A surface that mixes exposed hydrocarbon with many charged groups poses an awkward problem: a binder has to cover the greasy parts without stranding charges away from water or crowding like charges together. The target here, a RecG helicase C-terminal domain-containing protein from Eubacteriales, offered such a site, with valines, isoleucines and leucine set among acidic and basic side chains.

The target sequence was: MAKVYTEEVDIERVKVDIKSGEVDIESTKVDIRNKLLSFSDTISEKTINHTVEIFSKCGKENCFGRTIVEEITGLKPSRASKLIKLLVDSEVIVPVTGHGKGKYRFQ

The starting binder, an 89-residue helical minibinder, was: SEAKKMIKILKRYVRHFTPKKAMRYAREYLIYLVRKSPDPEKLVKEVMKEAEKARKAAKKAGNKKAFNFFKNFLRFAKLVLKVVKELAQ

The predicted pose of the binder on its target:
Amino acid sequence: MAKVYTEEVDIERVKVDIKSGEVDIESTKVDIRNKLLSFSDTISEKTINHTVEIFSKCGKENCFGRTIVEEITGLKPSRASKLIKLLVDSEVIVPVTGHGKGKYRFQ
Amino acid sequence: SEAKKMIKILKRYVRHFTPKKAMRYAREYLIYLVRKSPDPEKLVKEVMKEAEKARKAAKKAGNKKAFNFFKNFLRFAKLVLKVVKELAQ
Repeated sequence: MAKVYTEEVDIERVKVDIKSGEVDIESTKVDIRNKLLSFSDTISEKTINHTVEIFSKCGKENCFGRTIVEEITGLKPSRASKLIKLLVDSEVIVPVTGHGKGKYRFQ
Repeated sequence: SEAKKMIKILKRYVRHFTPKKAMRYAREYLIYLVRKSPDPEKLVKEVMKEAEKARKAAKKAGNKKAFNFFKNFLRFAKLVLKVVKELAQ
């Protein structure tokens, strides 16, 4: 055998991936990427990666503001604000009421 | 249809990502759809049908990057179809 790593190994990995009963963060990352790409053909890979970074830290349960976006992504304030506007416009995040202005959460 | 929606988005993956990343993300997306689908075997067959159309169109247009992407994606989808059939038994 030229390779030990074969179709049987790939089949077993796919079985594990399909049988996972857990709601996992990877499924939401797929949804985020697809929402952004459906919204605009001009969205950069870096923008998608920043969004996934924020989601990885905040999940759907924690609200966040621009300061947290800056901390997680390393973006300067104006670029963080532009990212937030994009995510709101694309419906990836929504404003949160009752936590003061400028707070958001993933849908 | 979910299959047509997926192929439309995969064409965007090919444009926006490197071939390696586009393929990784496409595999994740197919697994995601399979996990959600009430009839995974039918879903995968429909996805393969639409991906074959996209592969043929890419070949006709001389789009080598898209052709190779959909060729490799179809190989993965065939593997997923085998798994889905096995898990249904």

Every structure and outcome below was computed, reflecting how good the predicted interface looked, and none has experimental support.

At the start, binder helix 1 and the following loop lay against target N34, L37 and I48. Helix 2 ran past target R33, V30 and S27 to I18, and helix 4 covered target I11, V14, K15 and I18. Each step made one or two swaps in the current lead, the best design up to that point.

The first step combined K5E and I9M, and against the starting design the variant ranked higher for predicted binding. In helix 1, I9 had touched target N34, while the longer, flexible methionine reached target L37 too. Position 5 had no lasting target contact as either residue. Extra cover for the leucine was a plausible cause, although the swaps were not separated and other contacts changed, with binder Y13 and F17 both meeting target R33. This variant became the current lead.

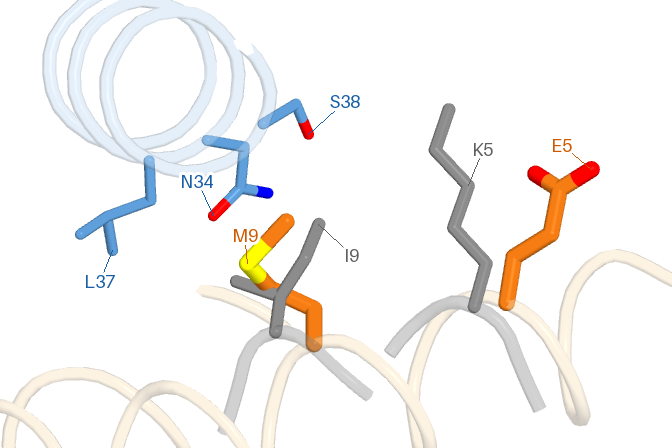
The I9M and K5E step near target N34, L37 and S38, with old side chains in gray, new ones in orange and target residues in blue. Dashes in these pictures mark polar contacts in a single prediction; only those that persist from model to model count as bonds in the text.

With R12H and Y25D, the binder was predicted to hold the target less avidly. R12 in helix 1 had hydrogen-bonded to target S38 and the backbone of L37, and Y25 in helix 2 had rested on target R33 while bonding to E45. The variant could not be placed reliably, so its contacts were unknown. Shorter side chains may have lost those links, and aspartate may have been unwelcome near E45. Neither swap was kept.

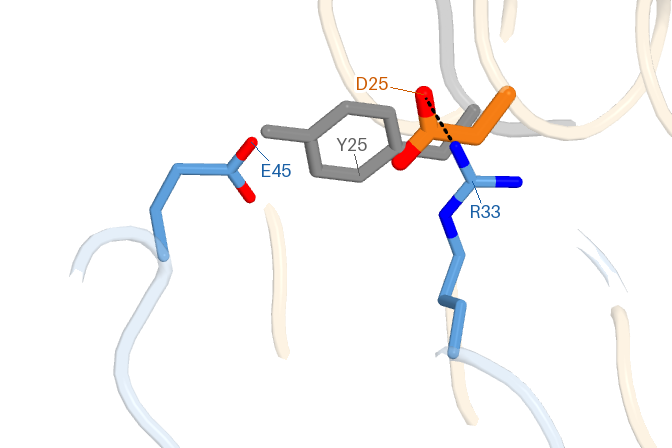
Y25D shown with target R33 and E45.

Once V83D and L87V were introduced, the modelled interaction stayed about as strong. These helix 4 positions had covered target I11, V14, K15, I18 and K19, but their replacements only grazed the surface. The binder shifted, I31 lost target D17 and I18, and E86 lost its salt bridge to target K15. The contacts did not explain why this cost so little. The current lead stayed in place.

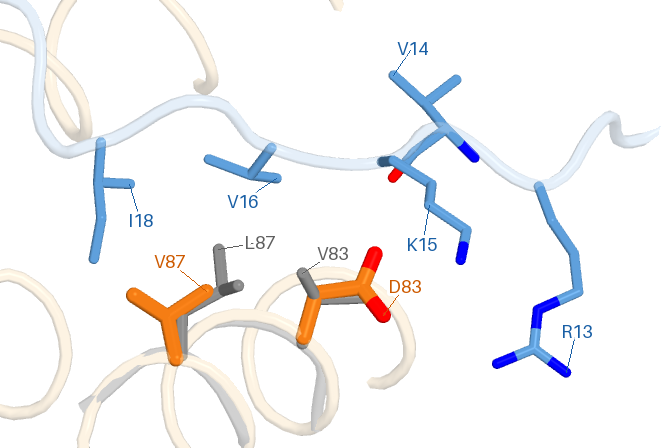
V83D and L87V beside target R13, V14, K15, V16 and I18, with the old binder laid onto the new pose.

When the binder acquired E28K and R35K, the complex was predicted to be far more stable. Both lay in helix 2. E28 had paired with target R33, but in the starting model it also sat close to the like charge of target E26. K28 instead lay against E26 and formed a salt bridge with it. K35 kept the arginine's contact with target I18 and gave up a hydrogen bond to the backbone of S20. Better charge matching was an attractive explanation, though neither swap was tested alone. Both were carried forward.

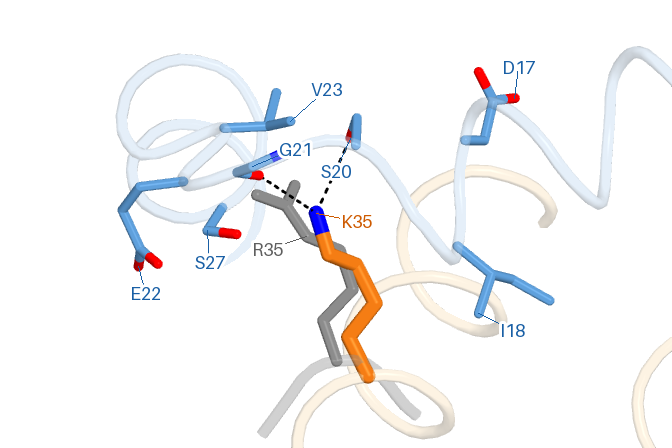
R35K among target D17, I18, S20, G21, E22, V23 and S27.

Benchmarked against the current lead, the Y25V and I31K variant ranked far lower for predicted binding. Valine gave up the tyrosine's contact with target R33 and merely brushed V30. Further along helix 2, K31 gained a salt bridge to target D17 but lost the isoleucine's contact with I18, and binder F17 came away from target L37. The new ion pair apparently could not repay the lost packing, a common difficulty where water competes for charges. The pair was dropped.

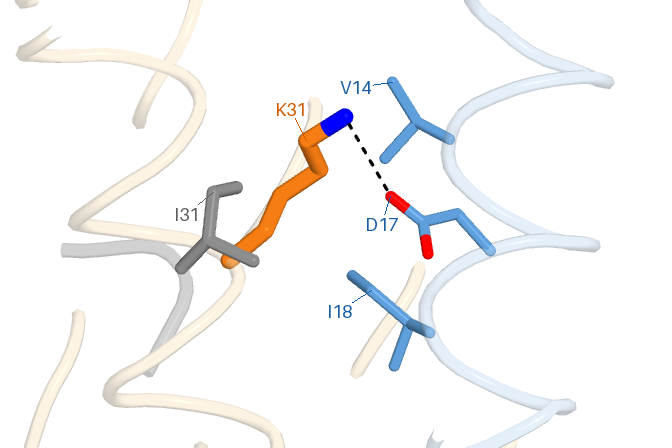
I31K next to target V14, D17 and I18.

With V83I alone, the binder was expected to grip the target more avidly. Isoleucine kept the branched, nonpolar character of this helix 4 position and added one carbon. It touched target V14 and K15 but no longer I11. Elsewhere, binder K35 gained a salt bridge to target D17, while binder I31 and L79 lost some contacts. The benefit may therefore have come from a small resettling of the interface. I83 joined the current lead.

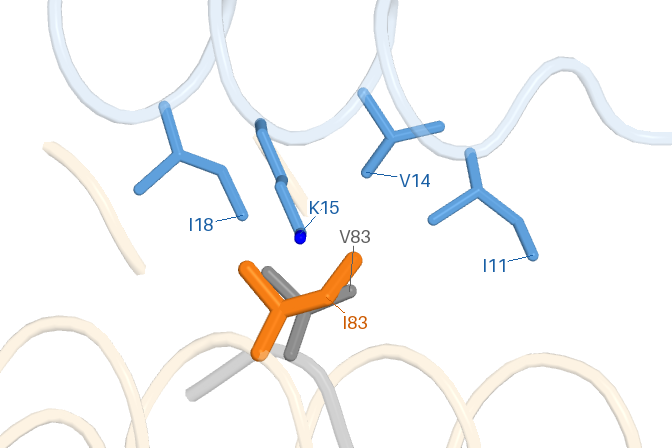
V83I with target I11, V14, K15 and I18.

Once T18P and Y32K were introduced, the predicted interaction weakened greatly. T18, in the loop after helix 1, had made no regular target contact, whereas Y32 in helix 2 had leaned on target S27. No dependable arrangement of the complex emerged. Either a stiffened loop or the missing ring could have been responsible, and this step alone could not distinguish them. The variant was set aside.

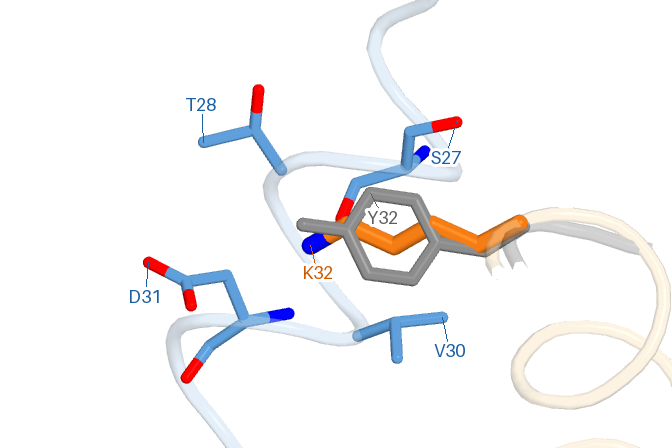
Y32K near target S27, T28, V30 and D31, with the variant laid onto the earlier design's pose.

When the binder acquired only T18P, the modelled complex was about as stable as before. Proline made a contact with target E45 that threonine had lacked, without evident benefit, and was not kept. Its harmlessness here pointed to Y32K as the likely source of the preceding loss.

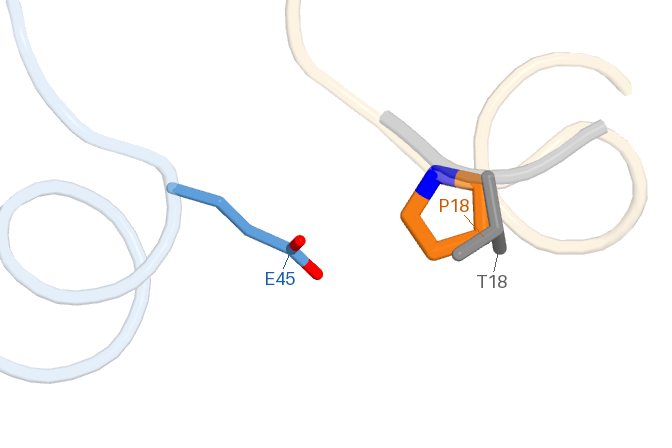
T18P beside target E45.

Compared with the current lead, the A57K variant ranked about equally for predicted binding. Position 57 lay in helix 3, and neither alanine nor lysine engaged the target, so the added charge presumably had little to act on. Alanine was retained.

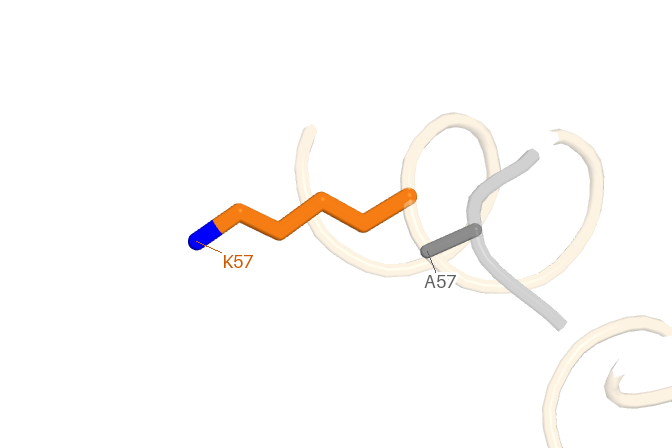
A57K, with no target residue close enough to be drawn.

With F17K, the binder was predicted to bind far less avidly. From the loop, the phenylalanine ring had nestled against target L37, E45 and I48. Lysine replaced these contacts with a hydrogen bond to the backbone of target I43, and made no salt bridge to E45 despite its charge. Neighbouring binder H16 also lost its packing against target L37 and I43. This single swap suggested that the patch needed a broad nonpolar side chain, and F17 stayed.

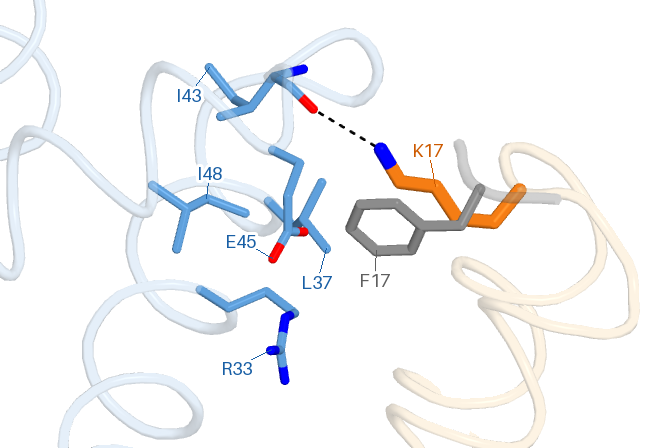
F17K among target R33, L37, I43, E45 and I48.

After T18P and K78R were introduced together, the computed interaction persisted at about the same strength. Proline only skimmed target E45, and position 78 in helix 4 held no target contact with either basic residue. Binder L87 picked up target K15 to no clear effect, and neither swap was adopted.

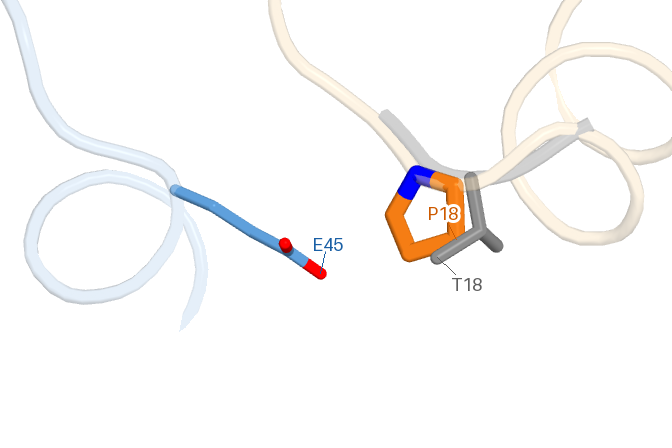
T18P shown with target E45.

When the binder took on Y32K and F76Y, the complex was predicted to be far less stable. K32 lost the tyrosine's contact with target S27 and found no other partner. In helix 4, F76 had covered target V9 and V14, but the more polar tyrosine reached only V9. The binder shifted, and at a distance from both swaps M9 lost target N34 and L37. The share due to the new hydroxyl could not be separated from that of Y32K. Both were discarded.

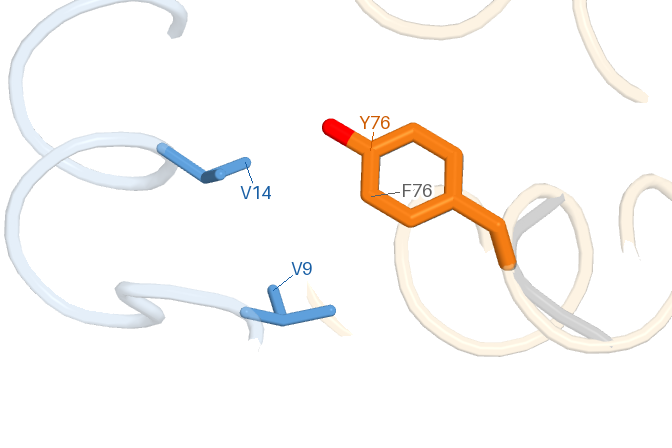
F76Y near target V9 and V14, with the old binder laid onto the new pose.

Set against the current lead, the M9Y and K20E variant ranked far lower for predicted binding. Y9 still touched target N34 and gained a hydrogen bond to S38, but lost the methionine's contact with L37. Position 20 in helix 2 lay against target Y5 with either charge. Uncovering L37 may have hurt, as may adding an acid against a target already rich in them. The current lead kept M9 and K20.

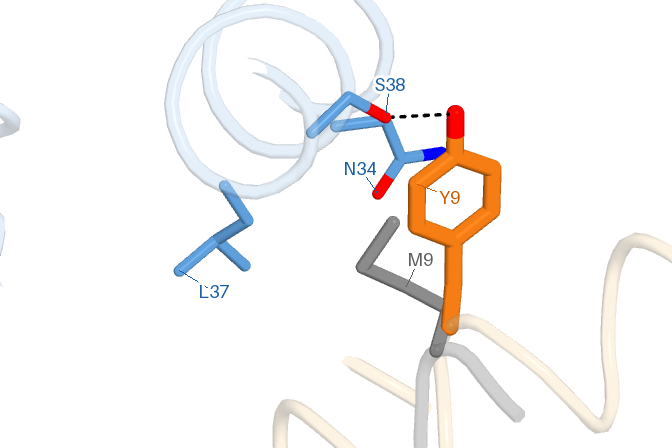
M9Y with target N34, L37 and S38.

With Y32K and K56E, the binder was expected to hold on less avidly. This time K32 lay along target S27 and V30 and formed a salt bridge with D31, while position 56 in helix 3 stayed out of contact. The new contacts looked favorable and did not explain the decline. Perhaps a rigid ring covered this helix face better than a flexible chain could. The swaps were not kept.

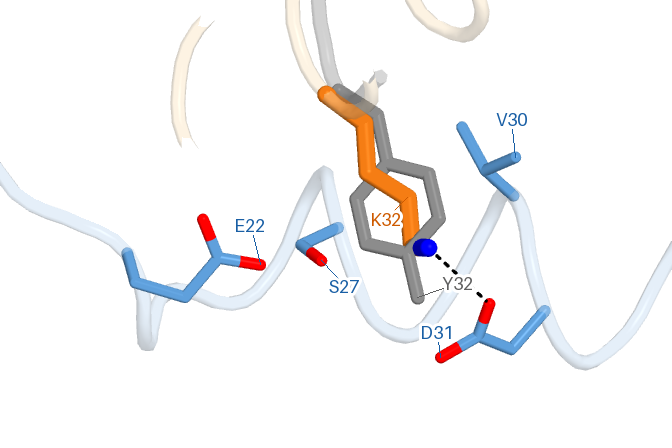
Y32K beside target E22, S27, V30 and D31.

Once V14P and T18P were placed in the binder, the predicted interaction remained much the same. Binder position 14 made no lasting target contact before or after, and P18 again met target E45. Proline usually strains a helix, so an unchanged binding prediction was no assurance that helix 1 would fold equally well. The current lead was unchanged.

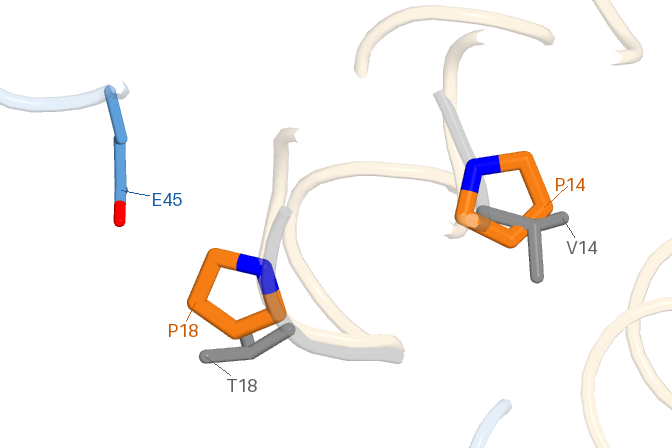
The binder's T18P and V14P, shown with target E45.

When the binder acquired R75Q, the computed complex was about as stable as before. The helix 4 arginine had only brushed target T6, and glutamine lost even that, while binder K20 gained a contact with target E7. Such a glancing touch seemed dispensable, but removing it brought no advantage and R75 remained.

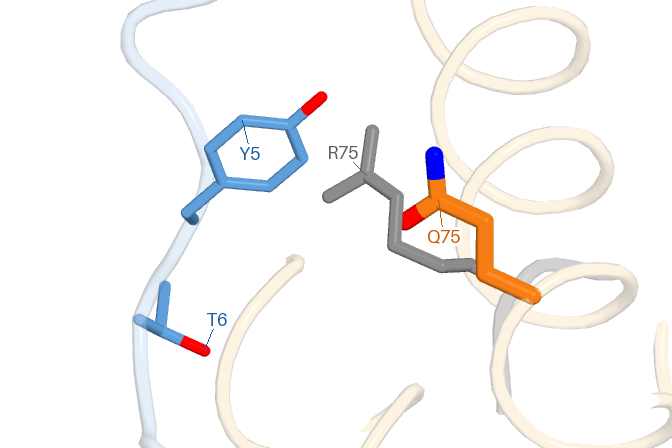
R75Q near target Y5 and T6.

Benchmarked against the current lead, the R15K and Y32K variant ranked far lower for predicted binding. Position 15 in helix 1 had no regular target partner in either form. K32 again met target S27 and V30 and paired with D31, but binder H16 lost its hydrogen bond to the backbone of target D41, and K35 lost its salt bridge to target D17. Y32K had now accompanied a loss with each of four different partners, making it the likeliest common cause. This pair was dropped too.

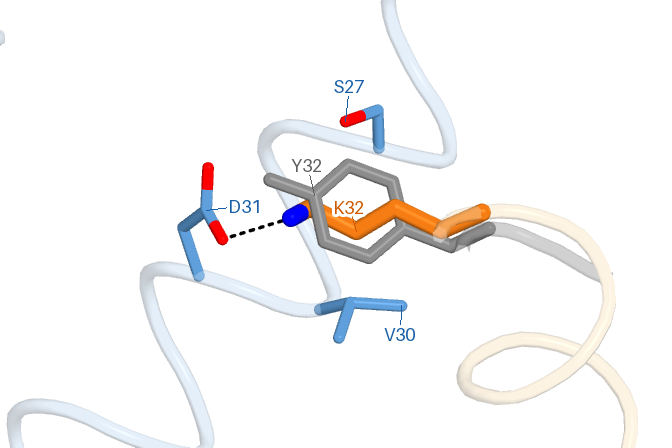
Y32K with target S27, V30 and D31.

With R27Q and I31V, the binder was predicted to bind about as avidly as before. In helix 2, glutamine lost the arginine's hydrogen bond to the backbone of target E7. I31 was by now only lightly in touch with target V14, D17 and I18, and the smaller valine behaved alike. Neither the bond nor the extra carbon appeared essential, and neither swap was carried forward.

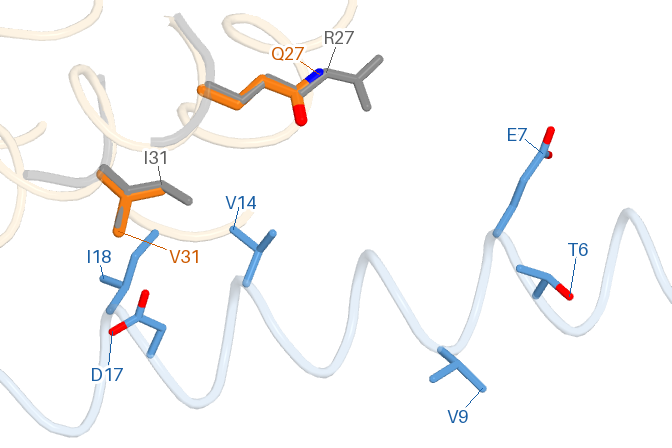
I31V and R27Q with target T6, E7, V9, V14, D17 and I18.

The best design overall was the one reached with V83I. It carried K5E, I9M, E28K, R35K and V83I, ranked far above the start for predicted binding, and had a confidently modelled interface.

Its sequence was: SEAKEMIKMLKRYVRHFTPKKAMRYARKYLIYLVKKSPDPEKLVKEVMKEAEKARKAAKKAGNKKAFNFFKNFLRFAKLVLKIVKELAQ

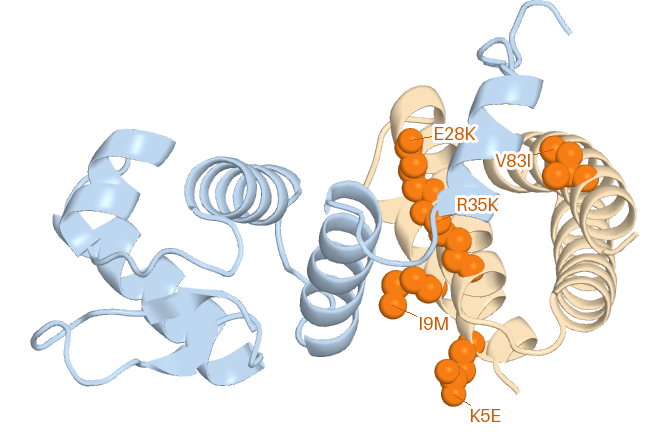
The whole final complex, with the target in pale blue, the binder in pale orange and side chains that differ from the start as orange spheres.

Taken together, the predictions favored nonpolar cover over two parts of this target. Around target L37 and I48, that came from binder M9, Y13, H16 and F17, with the clearest evidence for the ring at 17 and paired swaps supporting methionine at 9. Over target V9, I11, V14 and I18, it came from binder V34, F76, L79, I83 and L87. Isoleucine was preferred to valine at 83, although the tolerance of V83D with L87V suggested that this end could resettle.

Between those patches, the predictions favored tyrosines at binder 25 and 32, and lysines at 28 and 35 facing target E26 and D17. They disfavored lysine at 17 or 32, the pairs that shortened Y25, and M9Y with K20E, while swaps at binder 18, 57, 75 and 78 offered little. The main trade to avoid was giving up a well-seated ring or nonpolar contact for a new salt bridge or hydrogen bond.